Scientist: The target is a nucleotidyltransferase domain-containing protein from the TACK group of archaea: MSIEYFEIDLDRVVEVARRVLEKLDFVEVAVLFGSTLRRKTVRDIDIGVVLSTEPSLSLINEIASALESELGIPVDIVILNEAPPLLRFKALVEGLKITIKDATKYHYMITETFMELEDIREKLNTLSHNKDQYKSEY

The starting binder is a nanobody: QVKLEESGGGLVQAGGSLRLSCAASGSTSSIGSMGWFRQAPGKEREFVADIFWSDGSTYYADSVKGRFTIYRDNYKNTVYLQMNSLKPEDTAVYYCNAIHPRDIRAYWGQGTQVTVSS

Modelled complex:
Amino acid sequence: MSIEYFEIDLDRVVEVARRVLEKLDFVEVAVLFGSTLRRKTVRDIDIGVVLSTEPSLSLINEIASALESELGIPVDIVILNEAPPLLRFKALVEGLKITIKDATKYHYMITETFMELEDIREKLNTLSHNKDQYKSEY
Amino acid sequence: QVKLEESGGGLVQAGGSLRLSCAASGSTSSIGSMGWFRQAPGKEREFVADIFWSDGSTYYADSVKGRFTIYRDNYKNTVYLQMNSLKPEDTAVYYCNAIHPRDIRAYWGQGTQVTVSS
């Protein structure tokens, strides 16, 4: 097999990740999401983060390296501050909570996610209504 | 879909206590969490407290931590917000919120007024 997989323990992943991330003052929220929640073996661990500062590639690499050093498993960091609303939903609502240092920011981001998703639904409904009205005039 | 009905608001003296209730009806079997937000006149709606159905974990805004307690009734789709040591800055309309992951929707109540006089 050329594909490398890692056996995981969710409780250990969360415990280690919490310990590492609580030392990083700029990490305000962290969640575990993706295939890790449903499988005993994975290629990597998906962690969504909400940062207090502007993200950069250097900062993302710092977070990933700190986690990989302790876990021994590749880590993929998703910056939720900039993520599309469906990805934010999958992480913040469906994800397993690692740390929530700022509960207010966490819940504001969830609220904003639903507002964005509802706005998308309304725009699609409006376009469908306009298309139906146009067709009936012919 | 889910309907939320708040009750228990009112006028109270600073240092007093109040308990809010929020009853959920409709498609309640898939509720993931319920909680409370508040909005004072001229301010943005702010988070107060939340409780998750899956593990019973609770979260609070720093401004209410230690004074407010959120809990649920295991036999009803109802959450409560016990508000102790109330301050004038707690004066707001309090909105119940429910997250319904399966529908990918958040539901809101109509709000209940809490007024804390100094």

Where do they meet?

Colleague: On a mostly helical surface that includes the target's Phe89, Val93 and the stretch from Ala103 to Arg121, with Lys97 and Ile100 on an adjoining strand. The nanobody uses CDR2, CDR3 and some framework, numbered sequentially along the chain. All structures here are predicted, and each outcome reflects a computed assessment of the interface, not a measurement. Every mutant is compared with the reference, the best design so far.

Scientist: In the binder's CDR2, Tyr59 lies against the target's Lys97 and Ile100. What does Y59F do?

Colleague: It ranks worse, and the complex has no reliable placement. Only the hydroxyl is removed, so that polar tip may matter, though the starting contacts show no hydrogen bond to explain why.

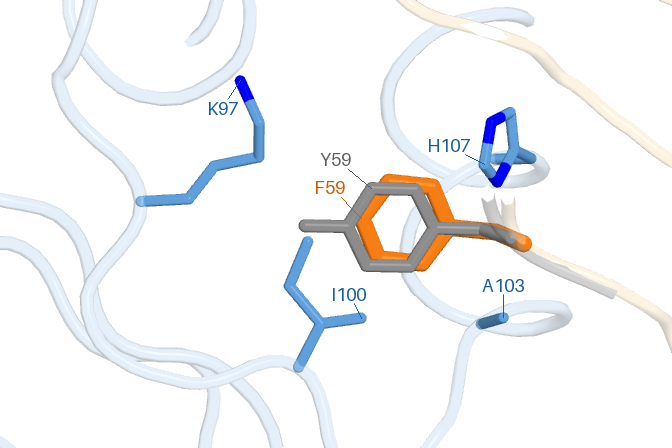
Y59F near Lys97, Ile100, Ala103 and His107, with the old side chain gray, the new one orange and target residues blue. Dashes in these pictures mark polar contacts in a single prediction; the text follows the consensus of the predictions, so the two can differ.

Scientist: Pro101 in CDR3 touches the target's Val93. How about P101Y?

Colleague: That scores below the reference, with no dependable pose. Tyrosine may be too bulky here, or the loop may need proline's constrained backbone.

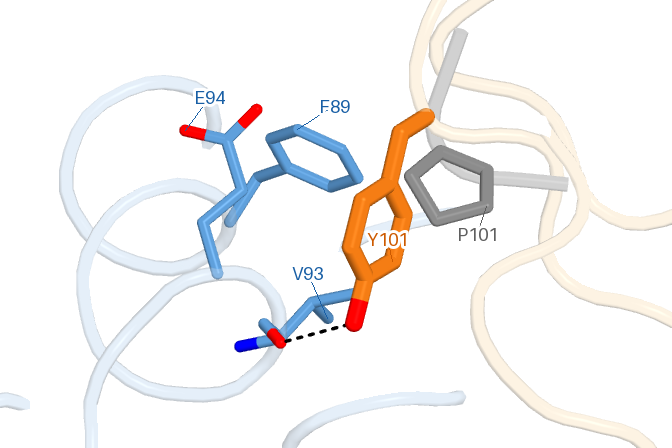
P101Y beside the target's Phe89, Val93 and Glu94.

Scientist: Take D50Y, S57D and Y59K together in CDR2. Asp50 hydrogen-bonds to the target's His107, Ser57 grazes Lys97, and Tyr59 rests on Lys97 and Ile100.

Colleague: The mutant ranks far lower, and its docking is uncertain. A large ring could crowd His107, and Lys59 could repel Lys97, but no single mutation can be blamed.

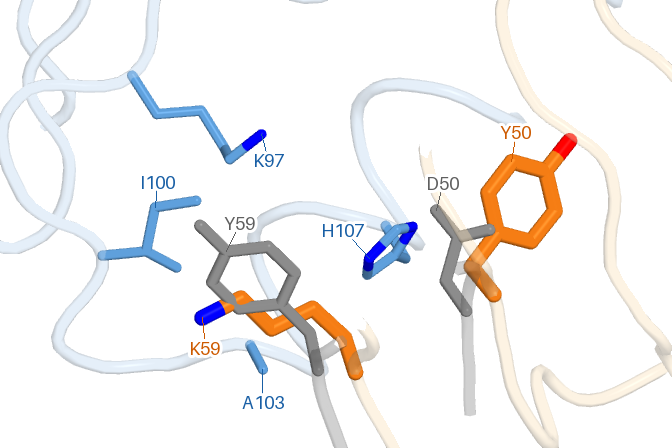
Y59K and D50Y with the target's Lys97, Ile100, Ala103 and His107.

Scientist: And S57N alone, where the serine only brushes Lys97?

Colleague: The ranking is essentially unchanged, so the reference stays. Asn57 makes no lasting contact, which suggests a peripheral position. The binder also loses Arg45's backbone hydrogen bond to the target's Tyr108 and Tyr59's contact with Lys97, at no evident cost.

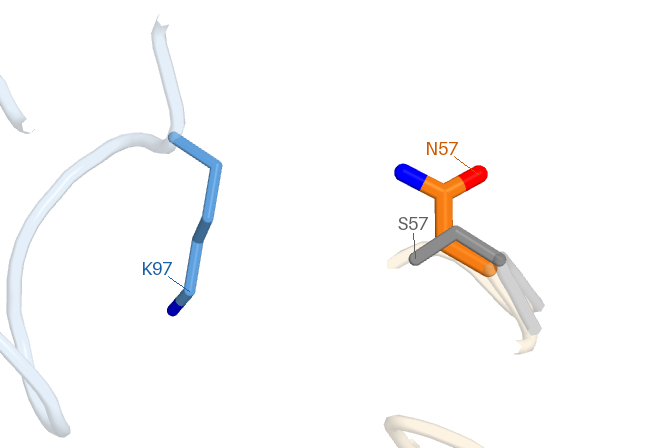
S57N next to the target's Lys97.

Scientist: Arg105 in CDR3 forms a salt bridge with the target's Glu118 and leans on Arg121, despite their like charges. What happens with R105K?

Colleague: It is predicted to weaken binding, and no clear pose emerges. Positive charge alone seems insufficient. Arginine's flat guanidinium can offer several hydrogen bonds to a carboxylate and stack against another arginine, which lysine imitates poorly.

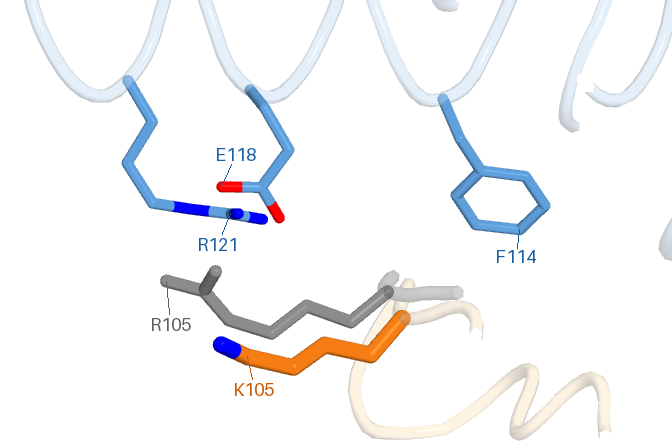
R105K among the target's Phe114, Glu118 and Arg121.

Scientist: Its neighbor Ile104 sits against the target's Phe89, with a backbone hydrogen bond to Arg121. What about I104H?

Colleague: That ranks much worse, without a trustworthy arrangement of the chains. A flat, polar imidazole is probably a poor substitute for an aliphatic side chain against Phe89.

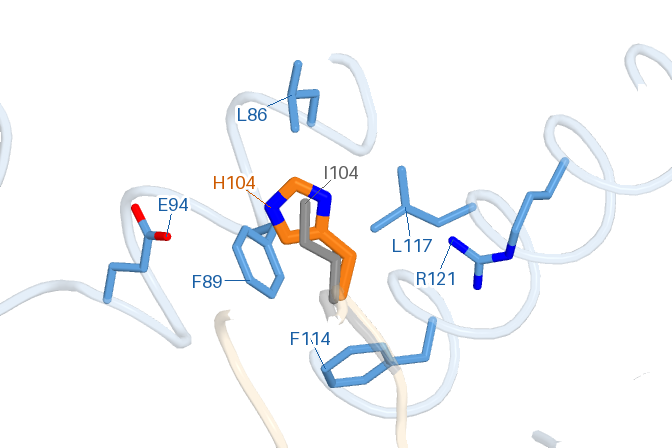
I104H with the target's Leu86, Phe89, Glu94, Phe114, Leu117 and Arg121.

Scientist: Consider D55L, I99E and A106T together. Asp55 in CDR2 hardly reaches Lys97, while Ile99 and Ala106 in CDR3 both contact the target's Phe114.

Colleague: The combination scores far below the reference, and the pose is unresolved. Putting a charge and a hydroxyl against Phe114 could be costly, as could removing an acid near Lys97. Their effects can't be separated.

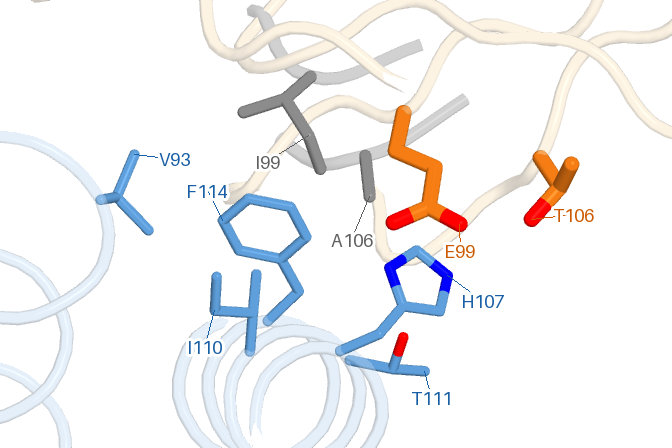
I99E and A106T near the target's Val93, His107, Ile110, Thr111 and Phe114.

Scientist: What does R105E make of the arginine's contacts with Glu118 and Arg121?

Colleague: Binding is predicted to weaken greatly, and the binder has no secure placement. Glutamate might attract Arg121, but it presumably trades the Glu118 salt bridge for repulsion.

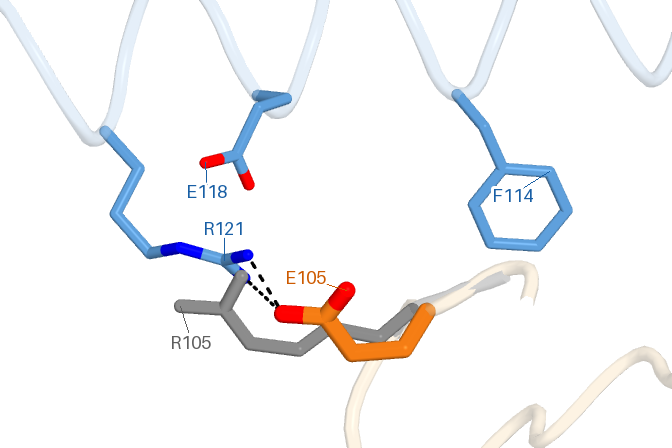
R105E alongside the target's Phe114, Glu118 and Arg121.

Scientist: Back to the proline touching Val93. How does P101F fare?

Colleague: It ranks far lower, again with an uncertain pose. Both aromatic replacements lose ground, so tyrosine's hydroxyl is unlikely to have been the problem. Bulk or the loss of proline's rigidity would account for both.

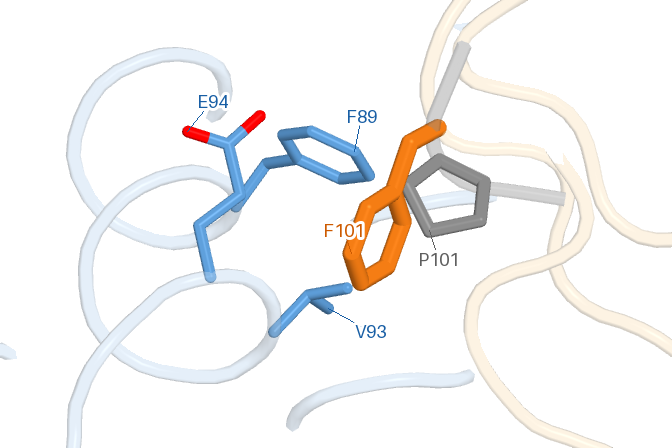
P101F with the target's Phe89, Val93 and Glu94.

Scientist: And R105V, putting a small hydrophobic residue where arginine meets Glu118 and Arg121?

Colleague: It scores well below the reference and yields no convincing complex. Valine has neither the charge nor the reach. Lysine, which keeps some of each, costs less than valine or glutamate, consistent with the salt bridge mattering.

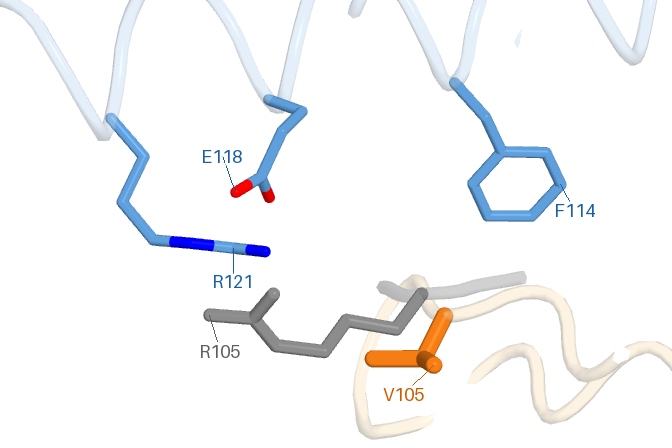
R105V near the target's Phe114, Glu118 and Arg121.

Scientist: Asp50 both presses on His107 and hydrogen-bonds to it. What does D50E give?

Colleague: A much worse ranking, with no reliable pose. The charge is the same, so the extra methylene may push the carboxylate into a space too tight for it.

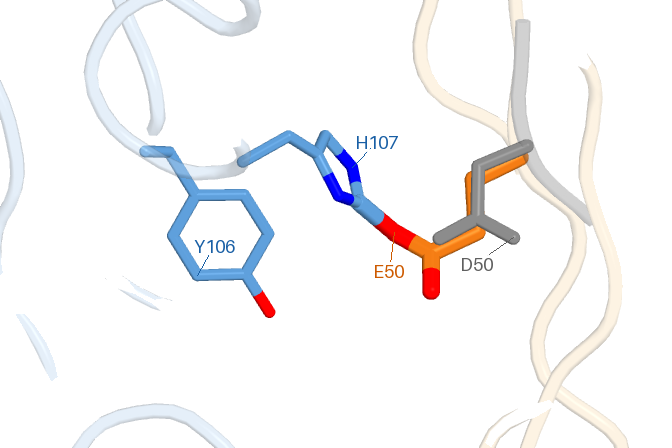
D50E beside the target's Tyr106 and His107.

Scientist: What about D50T, at that same contact with His107?

Colleague: This ranks far better and becomes the reference. Thr50 rests against His107 without the hydrogen bond. The binder's Phe47 now reaches the target's Tyr108, and Tyr59 reaches Ala103 and His107, while Arg45's backbone bond to Tyr108 goes. A compact, neutral residue may let the surfaces settle together without burying a charge. That also fits the results with the larger glutamate and, less directly, tyrosine.

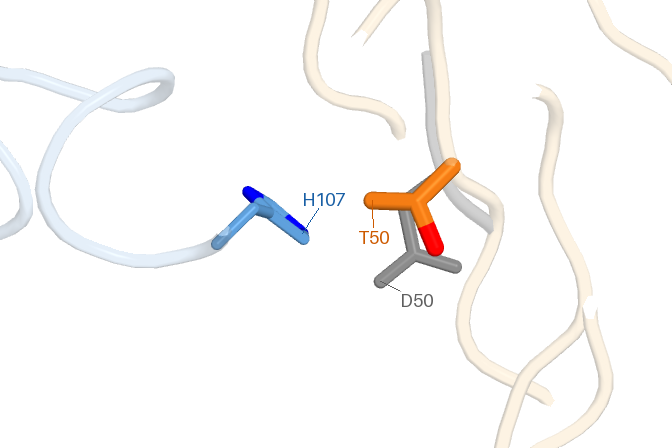
D50T against the target's His107.

Scientist: With Thr50 in place, Ile104 still contacts Phe89 and bonds to Arg121 through its backbone. How does I104V do?

Colleague: It ranks far below the new reference. Val104 keeps both interactions and also touches the target's Leu117, so the local contacts don't explain the drop. Farther away, Phe47 loses Tyr108, and a salt bridge that Asp55 makes with Lys97 in the reference disappears. The binder may have shifted as a whole.

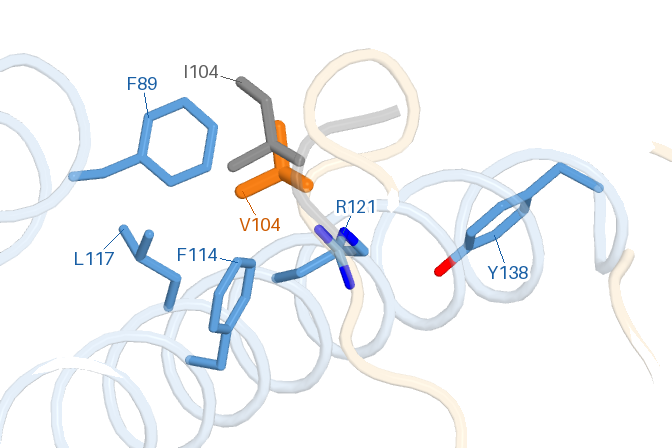
I104V with the target's Phe89, Phe114, Leu117, Arg121 and Tyr138.

Scientist: In the reference, Phe52 of CDR2 lies on the target's Tyr106. What does F52Y do?

Colleague: It is predicted to strengthen binding, and it joins Thr50 in the reference. Tyr52 lies along Lys97 instead and hydrogen-bonds to His107. The added hydroxyl plausibly gives the histidine a neutral polar partner, outweighing the loss of Asp55's salt bridge to Lys97.

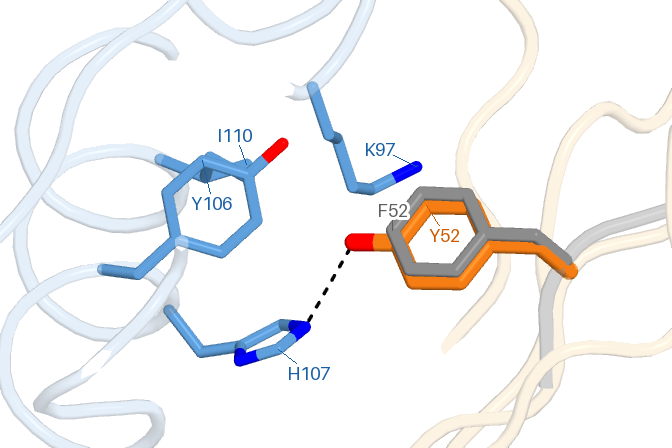
F52Y among the target's Lys97, Tyr106, His107 and Ile110.

Scientist: Now T58I, I104V and A106L together. Thr58 in CDR2 has no consistent target contact, Ile104 touches Phe89, and Ala106 touches Phe114.

Colleague: The mutant scores above the reference, and all three mutations are kept. Ile58 still makes no stable contact. Val104 stays on Phe89 and restores the backbone bond to Arg121, absent in the Tyr52 reference. Leu106 spans the target's Thr111 and Phe114. The binder's Phe37 gains contact with His107, and Asp55's salt bridge returns. Leucine may fill space that alanine leaves empty, but none of the mutations can be credited alone. I104V by itself ranked far lower in an earlier background, so it may depend on its companions or simply be outweighed by them.

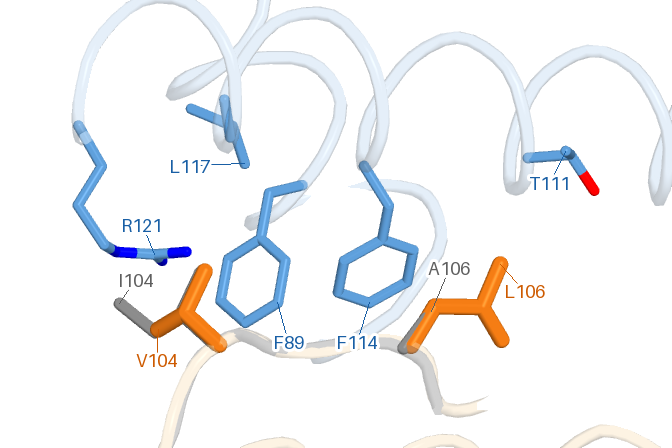
I104V and A106L with the target's Phe89, Thr111, Phe114, Leu117 and Arg121.

Scientist: Which design is best overall?

Colleague: That one, carrying D50T, F52Y, T58I, I104V and A106L. It ranks far higher than the start, and its interface is confidently predicted. Its sequence is: QVKLEESGGGLVQAGGSLRLSCAASGSTSSIGSMGWFRQAPGKEREFVATIYWSDGSIYYADSVKGRFTIYRDNYKNTVYLQMNSLKPEDTAVYYCNAIHPRDVRLYWGQGTQVTVSS

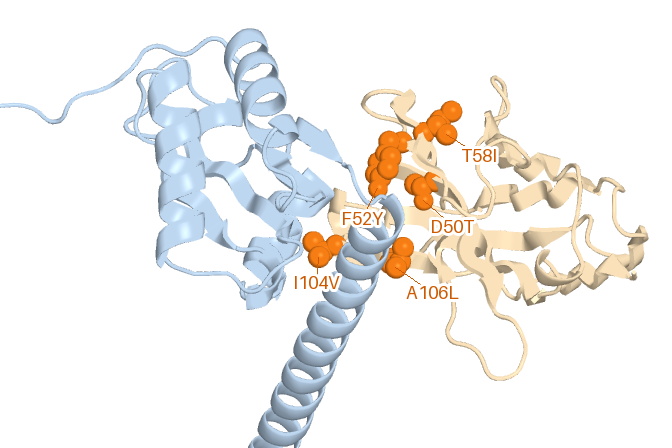
The whole final complex, with the target pale blue, the binder pale orange and side chains that differ from the start as orange spheres.

Scientist: So what does this target want from a binder?

Colleague: Around the target's His107, the predictions favor a compact, neutral threonine at binder position 50 and a hydrogen-bonding tyrosine at 52. Framework Phe37 and Phe47 cover His107 and Tyr108. Tyr59, preferred over phenylalanine, extends the contact to Lys97 and Ile100, and Asp55 can pair with Lys97, though that bridge appears dispensable.

In CDR3, they favor proline at 101 against Val93 and arginine at 105 facing Glu118 and Arg121. The best design sets aliphatic residues against the target's aromatic rings: Val104 on Phe89, and Ile99 and Leu106 on Phe114. The choice between valine and isoleucine at 104 remains unsettled outside that combination.

The predictions argue against glutamate at 50, aromatic rings at 101, histidine at 104, and lysine, glutamate or valine at 105. Polar residues against Phe114 also look unfavorable, although that evidence comes only from a combined mutant.